# Fitting a nanobody to a bacterial EthD domain protein

The target is a bacterial EthD domain-containing protein. The site considered here runs from a helix through a short loop into a β-strand, and mixes charged with hydrophobic side chains.

Target sequence: MLGSKPYLLVRASLDPSVMEDFQRWYGEIHLPHMMDIPGIVRAYRTDWTRGGTNWAAFYEFDNEESIQEALASPQARVARLDWERWLPHVSELTVEVYASLSPLPTYHHWN

Starting nanobody sequence: QVQLQESGGGLVQPGGSLRLSCAASGFTFDTPGESWVRQAPGEGREWVSGIESEGGFTDYADSVKGRFTIARDNVKNTLYLLMDSLKSDDTAVYYCAKQGLPPTYYDLTVTLSWGQGTQVTVSS

Predicted starting complex, target first:
């Protein structure tokens, strides 16, 4: 059931010189803070860069009803505060919420 | 826009103590918290400490951990930094900073507001 849950997408462009330290800090400090947020049930992180931003993480919410309470929680405030130590090294930081993703139909050749 | 005013800096001997204050005024949006940042002569800005807006979480740079304490008085809307065991390396202009996040989850642009700074000088 891919895409049936809402997601939080965080994308950033970090100075490459701090990326290794950032990823270590992310796993040791920030990810635990994110997972403390009520309603966040799963997290995904990219280990490689693509054009544009060079870092991203995805967080699943349990359901649509929990999104606002989760984002307004004290735990979410801690997680957003975490970024202040890195902002001198960040050229772009975008946070987006997607209520759900709908799969597209599989296309087949007609012959 | 929020206005931030730092105070409490000064000249102090190594090993001494100071308490910095940051008063906030003006209209503010909901914010995750506040932090102290410092800038030594000829250097870039260094994050020092942060506190979550309801006081439930604090964090410190390794260089000040165990010596500095951040605190917030929500009634007075004032942020404090208690600095103990000051060293010459702590000489800097200290700024308070505040994220200006809009309260809606679809508009989460991150910005920082800065105060004017207060000079801390540690010398014998």
């Amino acid at each position: 059931m891919l895409g049936s849950k809402p997601y939080l997408l965080v994308r950033a462009s970090l100075d490459p010189s701090v990326m290794e330290d950032f990823q270590r800090w992310y796993g040791e400090i920030h990810l635990p803070h994110m997972m403390d947020i009520p309603g966040i049930v799963r997290a995904y992180r990219t280990d490689w860069t693509r054009g544009g931003t060079n870092w991203a993480a995805f967080y699943e919410f349990d359901n649509e009803e929990s999104i606002q309470e989760a984002l307004a929680s004290p735990q979410a405030r801690v997680a957003r505060l975490d970024w202040e130590r890195w902002l001198p090294h960040v050229s772009e930081l975008t946070v987006e919420v997607y209520a759900s993703l709908s799969p597209l139909p599989t296309y087949h050749h007609w012959n | 826009q929020v206005q931030l005013q730092e105070s409490g800096g000064g000249l102090v001997q190594p090993g001494g103590s100071l308490r910095l204050s940051c008063a906030a005024s003006g209209f503010t949006f909901d914010t995750p918290g506040e932090s102290w940042v410092r800038q030594a002569p000829g250097e870039g800005r260094e994050w020092v400490s942060g506190i979550e807006s309801e006081g439930g979480f604090t964090d410190y740079a390794d260089s000040v951990k165990g010596r500095f304490t951040i605190a917030r008085d929500n009634v007075k809307n004032t942020l404090y930094l208690l600095m103990d065991s000051l060293k010459s390396d702590d000489t800097a202009v200290y700024y308070c900073a505040k994220q200006g996040l809009p309260p809606t989850y679809y508009d989460l642009t991150v910005t920082l507001s800065w105060g004017q700074g207060t000079q801390v000088t540690v010398s014998s």

All structures here are computed models, and every binding outcome is a prediction drawn from them. Residues are numbered sequentially along each chain, without an antibody numbering scheme. Each variant is made from and compared with the best design so far, called the parent. The starting nanobody has no reliable placement on the target, so its contacts cannot be assigned.

## Glu34→Tyr + Ser35→Arg

With Glu34→Tyr + Ser35→Arg in the binder's CDR1, predicted binding is weaker. The pair adds bulk and shifts the charge toward positive, but neither parent nor variant is placed well enough to show why it loses.

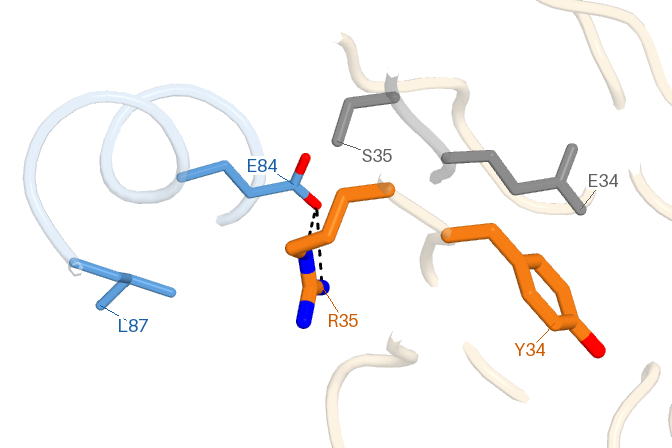
Glu34→Tyr and Ser35→Arg are shown with target Glu84 and Leu87, with old side chains in gray, new ones in orange and target residues in blue. Dashes in these pictures mark polar contacts in a single prediction; the text goes by what most predictions agree on, which may be fewer bonds.

## Ser53→Asn + Gln99→Gly

Combining Ser53→Asn in CDR2 with Gln99→Gly in CDR3 is predicted to be harmful. Glycine removes a side chain able to form hydrogen bonds and can loosen a loop, although no dependable contacts tie the loss to either replacement.

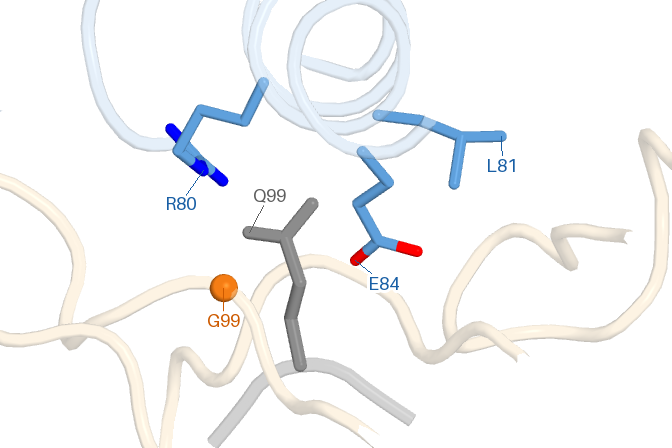
Gln99→Gly is shown with target Arg80, Leu81 and Glu84.

## Glu52→Ser + Leu108→Asp

Glu52→Ser + Leu108→Asp leaves predicted binding about the same. CDR2 loses a negative charge and CDR3 gains one, while the binder's position remains uncertain. The starting design stays as the parent.

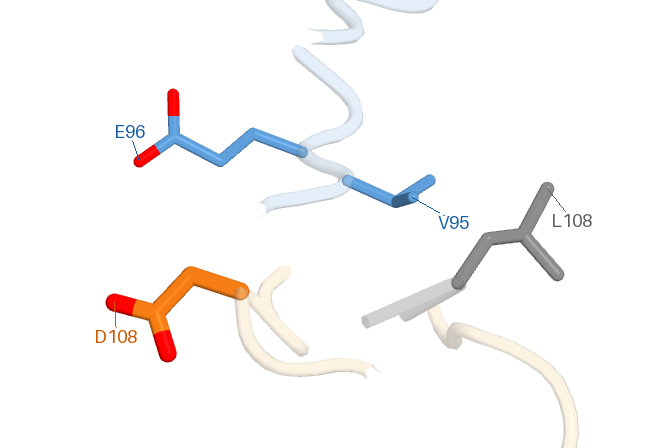
Leu108→Asp appears with target Val95 and Glu96, the old binder superimposed on the new pose.

## Gly50→Pro + Ser53→Thr

The CDR2 pair Gly50→Pro + Ser53→Thr weakens predicted binding. Both new residues restrict the backbone more than those they replace, but the modeled complexes are too uncertain to establish a cause.

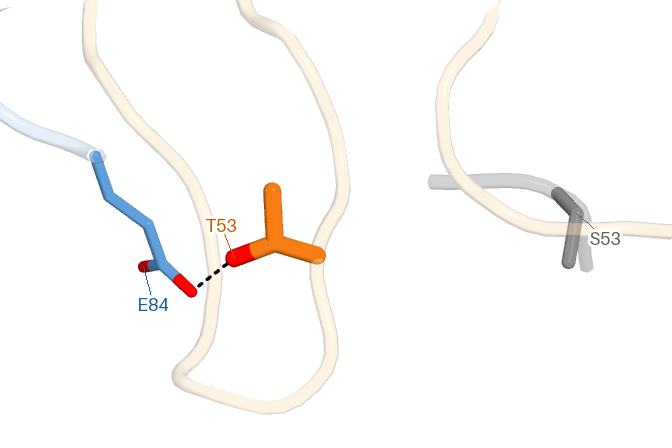
Ser53→Thr appears with target Glu84, the old binder overlaid on the new pose.

## Ser53→Asn + Phe57→Ser

Predicted binding is weaker with Ser53→Asn + Phe57→Ser, which makes CDR2 more polar and removes an aromatic ring. No trustworthy interface emerges. Asn53 has now appeared in two losing variants, each time with another replacement, so its own effect is unknown.

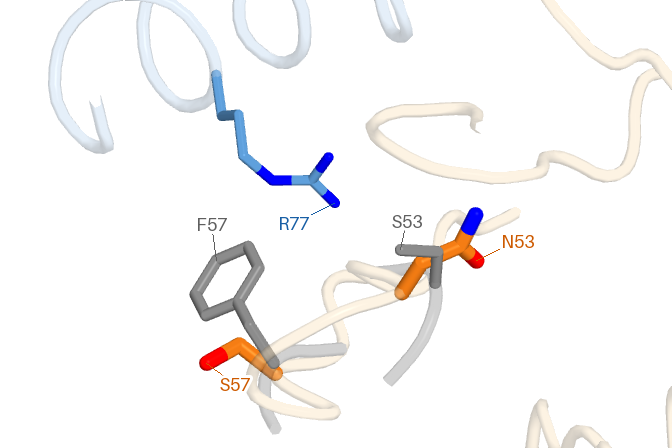
Ser53→Asn and Phe57→Ser are drawn with target Arg77, the old binder superimposed on the new pose.

## Leu101→Ile + Tyr105→His

In CDR3, Leu101→Ile + Tyr105→His is predicted to be harmful. One replacement moves a branch closer to the backbone, and the other introduces a smaller, more polar ring. Without a settled placement, contacts cannot explain the result.

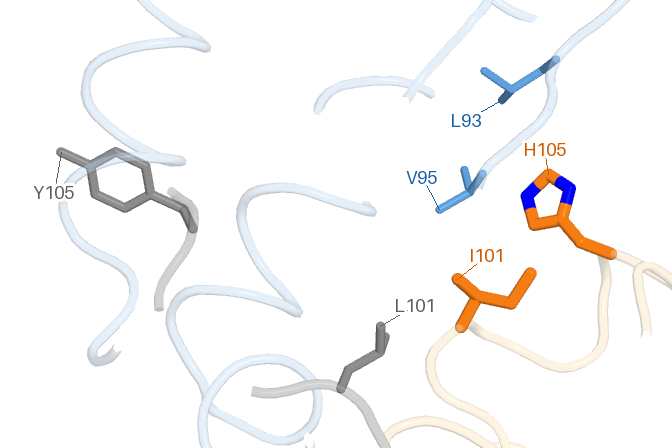
Leu101→Ile and Tyr105→His appear with target Leu93 and Val95, the old binder overlaid on the new pose.

## Ile51→Asn + Phe57→Ile

Ile51→Asn + Phe57→Ile gives weaker predicted binding. Both replacements reduce hydrophobic surface in CDR2, which might affect the binder's own packing or its fit to the target. The complex is still unresolved, and the starting design remains the parent.

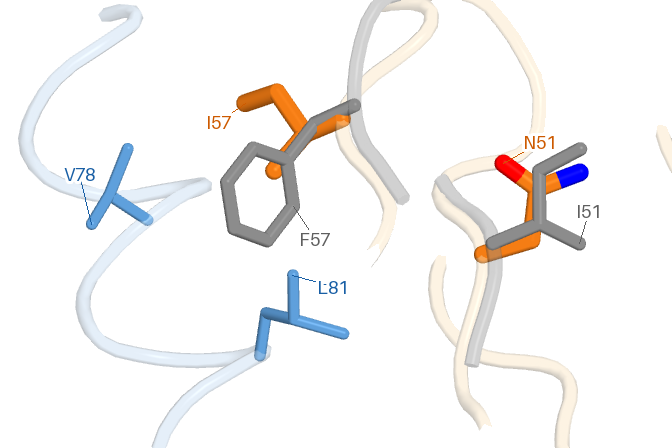
Ile51→Asn and Phe57→Ile are drawn with target Val78 and Leu81, the old binder superimposed on the new pose.

## Tyr106→Gly + Asp107→Ser

With Tyr106→Gly + Asp107→Ser in CDR3, predicted binding is stronger, and the binder now takes a well-defined position. Its Gly106 forms a backbone-to-backbone hydrogen bond with target Val97, while its Ser107 lies against target Glu96 and hydrogen-bonds to it.

Removing the tyrosine ring plausibly lets the loop approach the target's strand. Serine also offers a neutral hydroxyl where aspartate would face another negative charge. Either or both could account for the gain, and this variant becomes the parent.

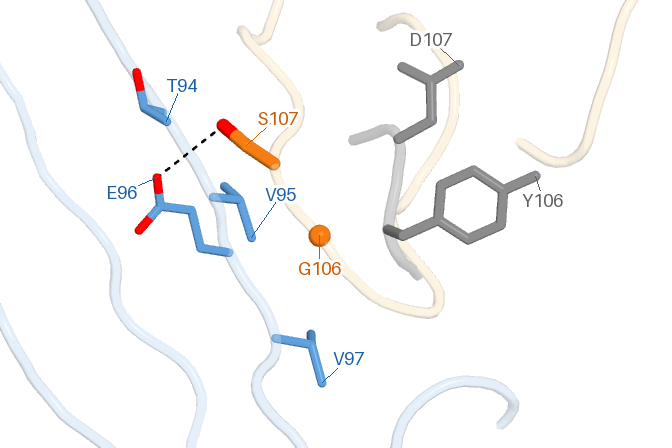
Tyr106→Gly and Asp107→Ser are shown with target Thr94, Val95, Glu96 and Val97.

## Pro32→Asp + Glu52→Trp

Pro32→Asp + Glu52→Trp is predicted to be very harmful. In the parent, binder Pro32 rests against target Arg77, Arg80 and Leu81, and binder Glu52 packs against Arg77 and forms a salt bridge with it. The variant has no reliable placement. Tryptophan cannot keep that salt bridge, and aspartate lacks proline's rigid nonpolar ring, so both may disturb the fit to the helix.

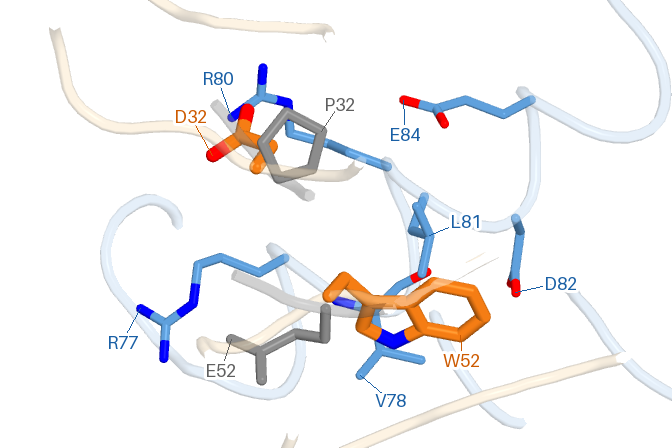
Pro32→Asp and Glu52→Trp appear with target residues including Arg77, Arg80 and Leu81, the variant overlaid on the parent's pose.

## Gly33→Tyr + Leu112→Trp

Predicted binding is much stronger with Gly33→Tyr + Leu112→Trp. Binder Gly33 only grazes target Leu81 and Glu84, whereas Tyr33 packs against Arg80 and Leu81. Binder Trp112 keeps leucine's contact with target Leu87 and adds packing and a hydrogen bond to Glu84. The rings probably fill unused space along the helix, with tryptophan's ring NH suited to an acidic partner. Their separate contributions are unknown.

Elsewhere, binder Trp47 gains a hydrogen bond to the backbone of target Glu84 and packing against Pro88, and binder Phe57 meets target Pro74. Binder Pro32 loses its packing against target Arg77 and Arg80, and the backbone of binder Ser35 loses a hydrogen bond to Glu84. Both replacements are carried forward.

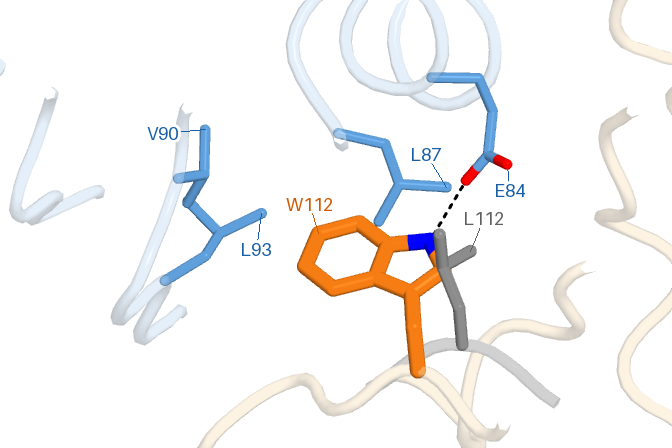
Leu112→Trp is shown with target Glu84, Leu87, Val90 and Leu93.

## Glu54→Gln + Val110→Thr

Glu54→Gln + Val110→Thr is predicted to be harmless, with no clear benefit. Binder Glu54's salt bridge to target Arg77 gives way to a glancing contact. Binder Thr110 keeps the backbone hydrogen bond with target Leu93 but loses valine's packing there.

Meanwhile, binder Ala97 gains contact with target Leu87, and binder Thr109 packs against target Glu92 and hydrogen-bonds to Thr94. Binder Gln99 loses its hydrogen bond to target Glu84. Gains and losses may roughly cancel, and the parent is retained.

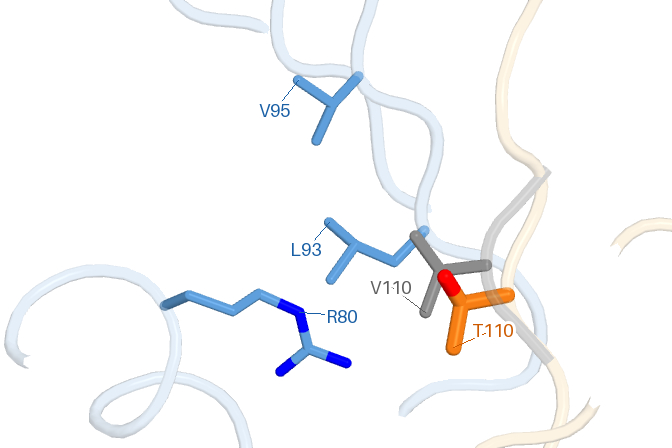
Val110→Thr is drawn with target Arg80, Leu93 and Val95.

## Ile51→Phe + Glu52→Asp

Ile51→Phe + Glu52→Asp makes predicted binding much weaker. The parent's Ile51 just brushes target Leu81, and its Glu52 lies against target Arg77. The variant no longer docks in a dependable way. Aspartate keeps the charge but may lack the reach, or phenylalanine may be too bulky for its surroundings.

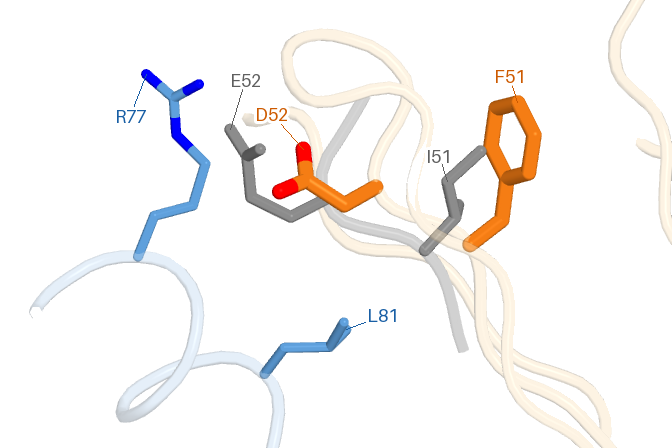
Ile51→Phe and Glu52→Asp are shown with target Arg77 and Leu81.

## Pro32→Gln + Ser35→Lys

For Pro32→Gln + Ser35→Lys, predicted binding is far weaker and the binder's position becomes uncertain. The parent's Ser35 hydrogen-bonds to target Glu84. Lysine would complement that charge, but may be too long for the space. Binder Pro32 has no persistent target contact in this parent, so any cost of replacing it could come through loop shape.

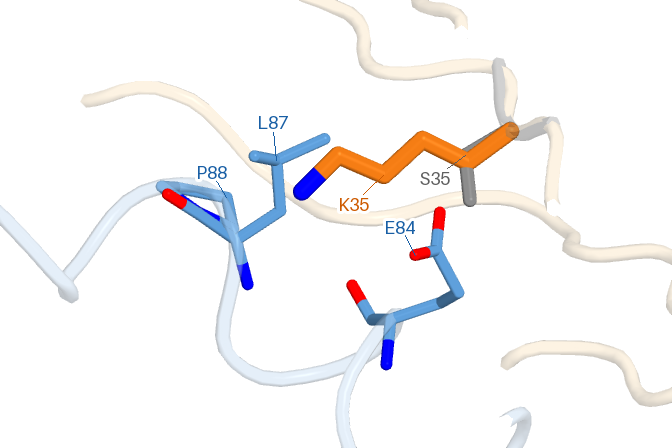
Ser35→Lys appears with target Glu84, Leu87 and Pro88, the variant superimposed on the parent's pose.

## Pro103→Tyr + Gly106→Val

The CDR3 pair Pro103→Tyr + Gly106→Val is predicted to be very harmful. Binder position 103 makes no lasting target contact with either side chain. The parent's Gly106 now only skims target Val95, Glu96 and Val97, and Val106 skims Val97 alone. Binder Ser107 loses its packing against target Glu96, although binder Glu52 gains packing against target Leu81.

These modest shifts do not fully explain so large a loss. A need for glycine's small size or flexibility would fit both tyrosine and valine at 106, but losing Pro103 could also reshape the loop.

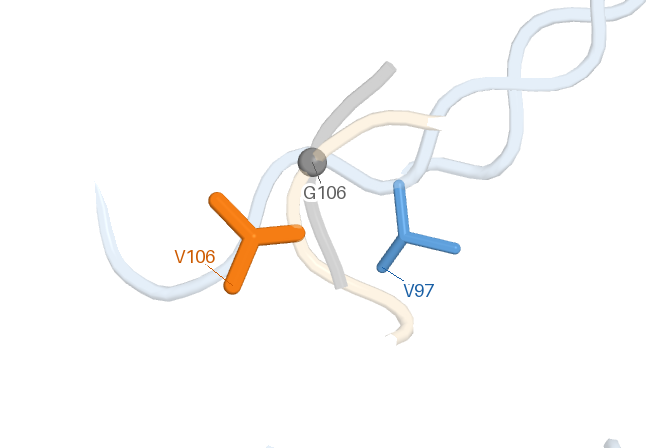
Gly106→Val is drawn with target Val97.

## Pro32→Leu + Leu101→Ile

Predicted binding falls sharply with Pro32→Leu + Leu101→Ile, and the defined placement is lost. Direct contacts offer little explanation: the parent's Pro32 has no steady partner, and its Leu101 only grazes target Arg80. Every variant replacing Pro32 fares badly, suggesting a role in shaping CDR1. However, Ile101 also appears in an earlier losing pair, so the cause remains open.

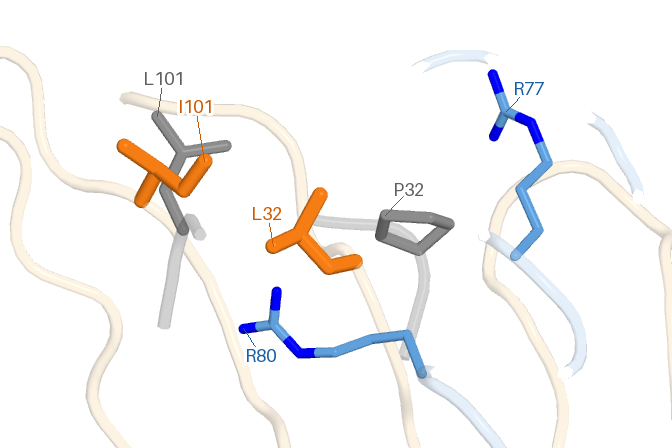
Pro32→Leu and Leu101→Ile appear with target Arg77 and Arg80, the variant overlaid on the parent's pose.

## Gln99→Ser + Leu108→Ile

Gln99→Ser + Leu108→Ile is predicted to be helpful. Binder Gln99 hydrogen-bonds to target Arg80 and Glu84, while Ser99 keeps only the link to Arg80. At binder position 108, leucine and isoleucine both form a backbone hydrogen bond with target Val95.

The contacts alone do not explain the gain. Isoleucine's β-branched side chain favors an extended backbone and may steady the strand pairing, while the smaller serine may ease crowding near the helix. The variant becomes the parent.

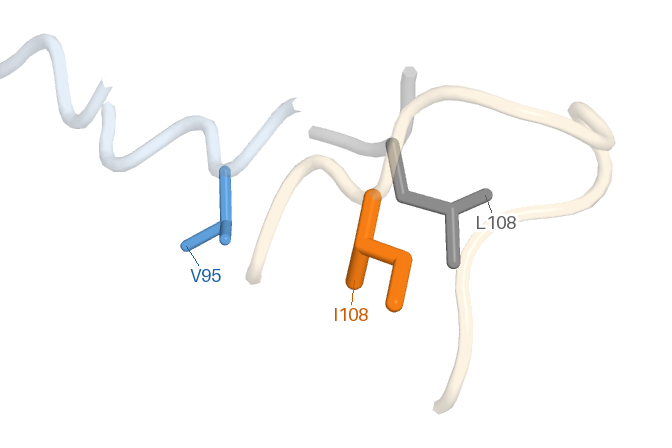
Leu108→Ile is shown with target Val95.

## Glu52→Tyr + Ile108→Asn

With Glu52→Tyr + Ile108→Asn, predicted binding is much weaker. The parent's Glu52 rests against target Arg77 and its Ile108 pairs with the backbone of target Val95, but the variant cannot be placed reliably. Tyrosine removes a complementary charge and adds bulk, and asparagine is less inclined to form a strand, so either could be responsible. The earlier neutral result at these positions comes from a binder with no defined interface to lose.

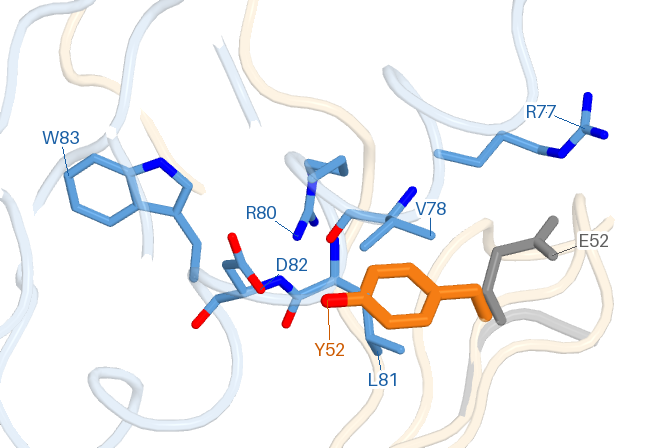
Glu52→Tyr appears with target residues including Arg77, Val78 and Leu81, the variant superimposed on the parent's pose.

## The resulting design

The best design overall is the Gln99→Ser + Leu108→Ile variant, which also inherits Tyr106→Gly + Asp107→Ser and Gly33→Tyr + Leu112→Trp. Its predicted binding is much stronger than that of the starting nanobody, and its interface is modeled with confidence.

Final nanobody sequence: QVQLQESGGGLVQPGGSLRLSCAASGFTFDTPYESWVRQAPGEGREWVSGIESEGGFTDYADSVKGRFTIARDNVKNTLYLLMDSLKSDDTAVYYCAKSGLPPTYGSITVTWSWGQGTQVTVSS

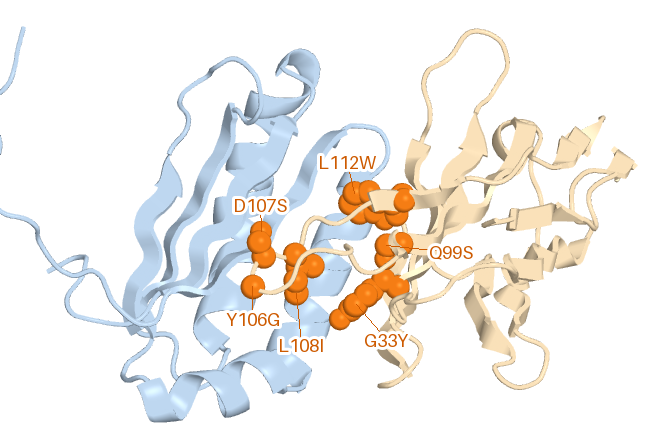
The whole final complex is shown with the target in pale blue, the binder in pale orange and side chains that differ from the start as orange spheres.

## What this target wants from a binder

Along the helix, the predictions favor aromatic packing bordered by polar partners. Binder Tyr33 covers target Arg80 and Leu81, and binder Phe57 covers target Pro74, Arg77 and Val78. Binder Trp112 hydrogen-bonds to target Glu84 while lying against Leu87, Val90 and Leu93. Small hydroxyl side chains, binder Ser35 and Ser99, bond to target Glu84 and Arg80 respectively. Acidic residues meet the other arginines: binder Glu52 packs against target Arg77, and binder Asp59 forms a salt bridge with target Arg85, despite the like charge of target Asp82 nearby.

Along the strand, the models favor an extended CDR3 with β-branched residues. Binder Ile108 and Val110 pair backbone to backbone with target Val95 and Leu93, while binder Ser107 and Thr109 hydrogen-bond to target Glu96 and Thr94. Glycine at 106 leads into this stretch.

The framework also takes part, although no variant tests these contacts. Binder Val37, Arg45 and Trp47 gather around target Pro88, with Trp47 also meeting Glu84 and Arg85. Binder Trp114 rests against target Leu87, and the backbone of binder Tyr60 bonds to target Arg85.

Because all replacements come in pairs, cautions about single positions are inferences. The predictions argue against replacing the binder's Pro32, placing a long basic side chain at 35, exchanging Glu52 for an aromatic or shorter acidic residue, or putting bulk at 106, a negative charge at 107 or asparagine at 108.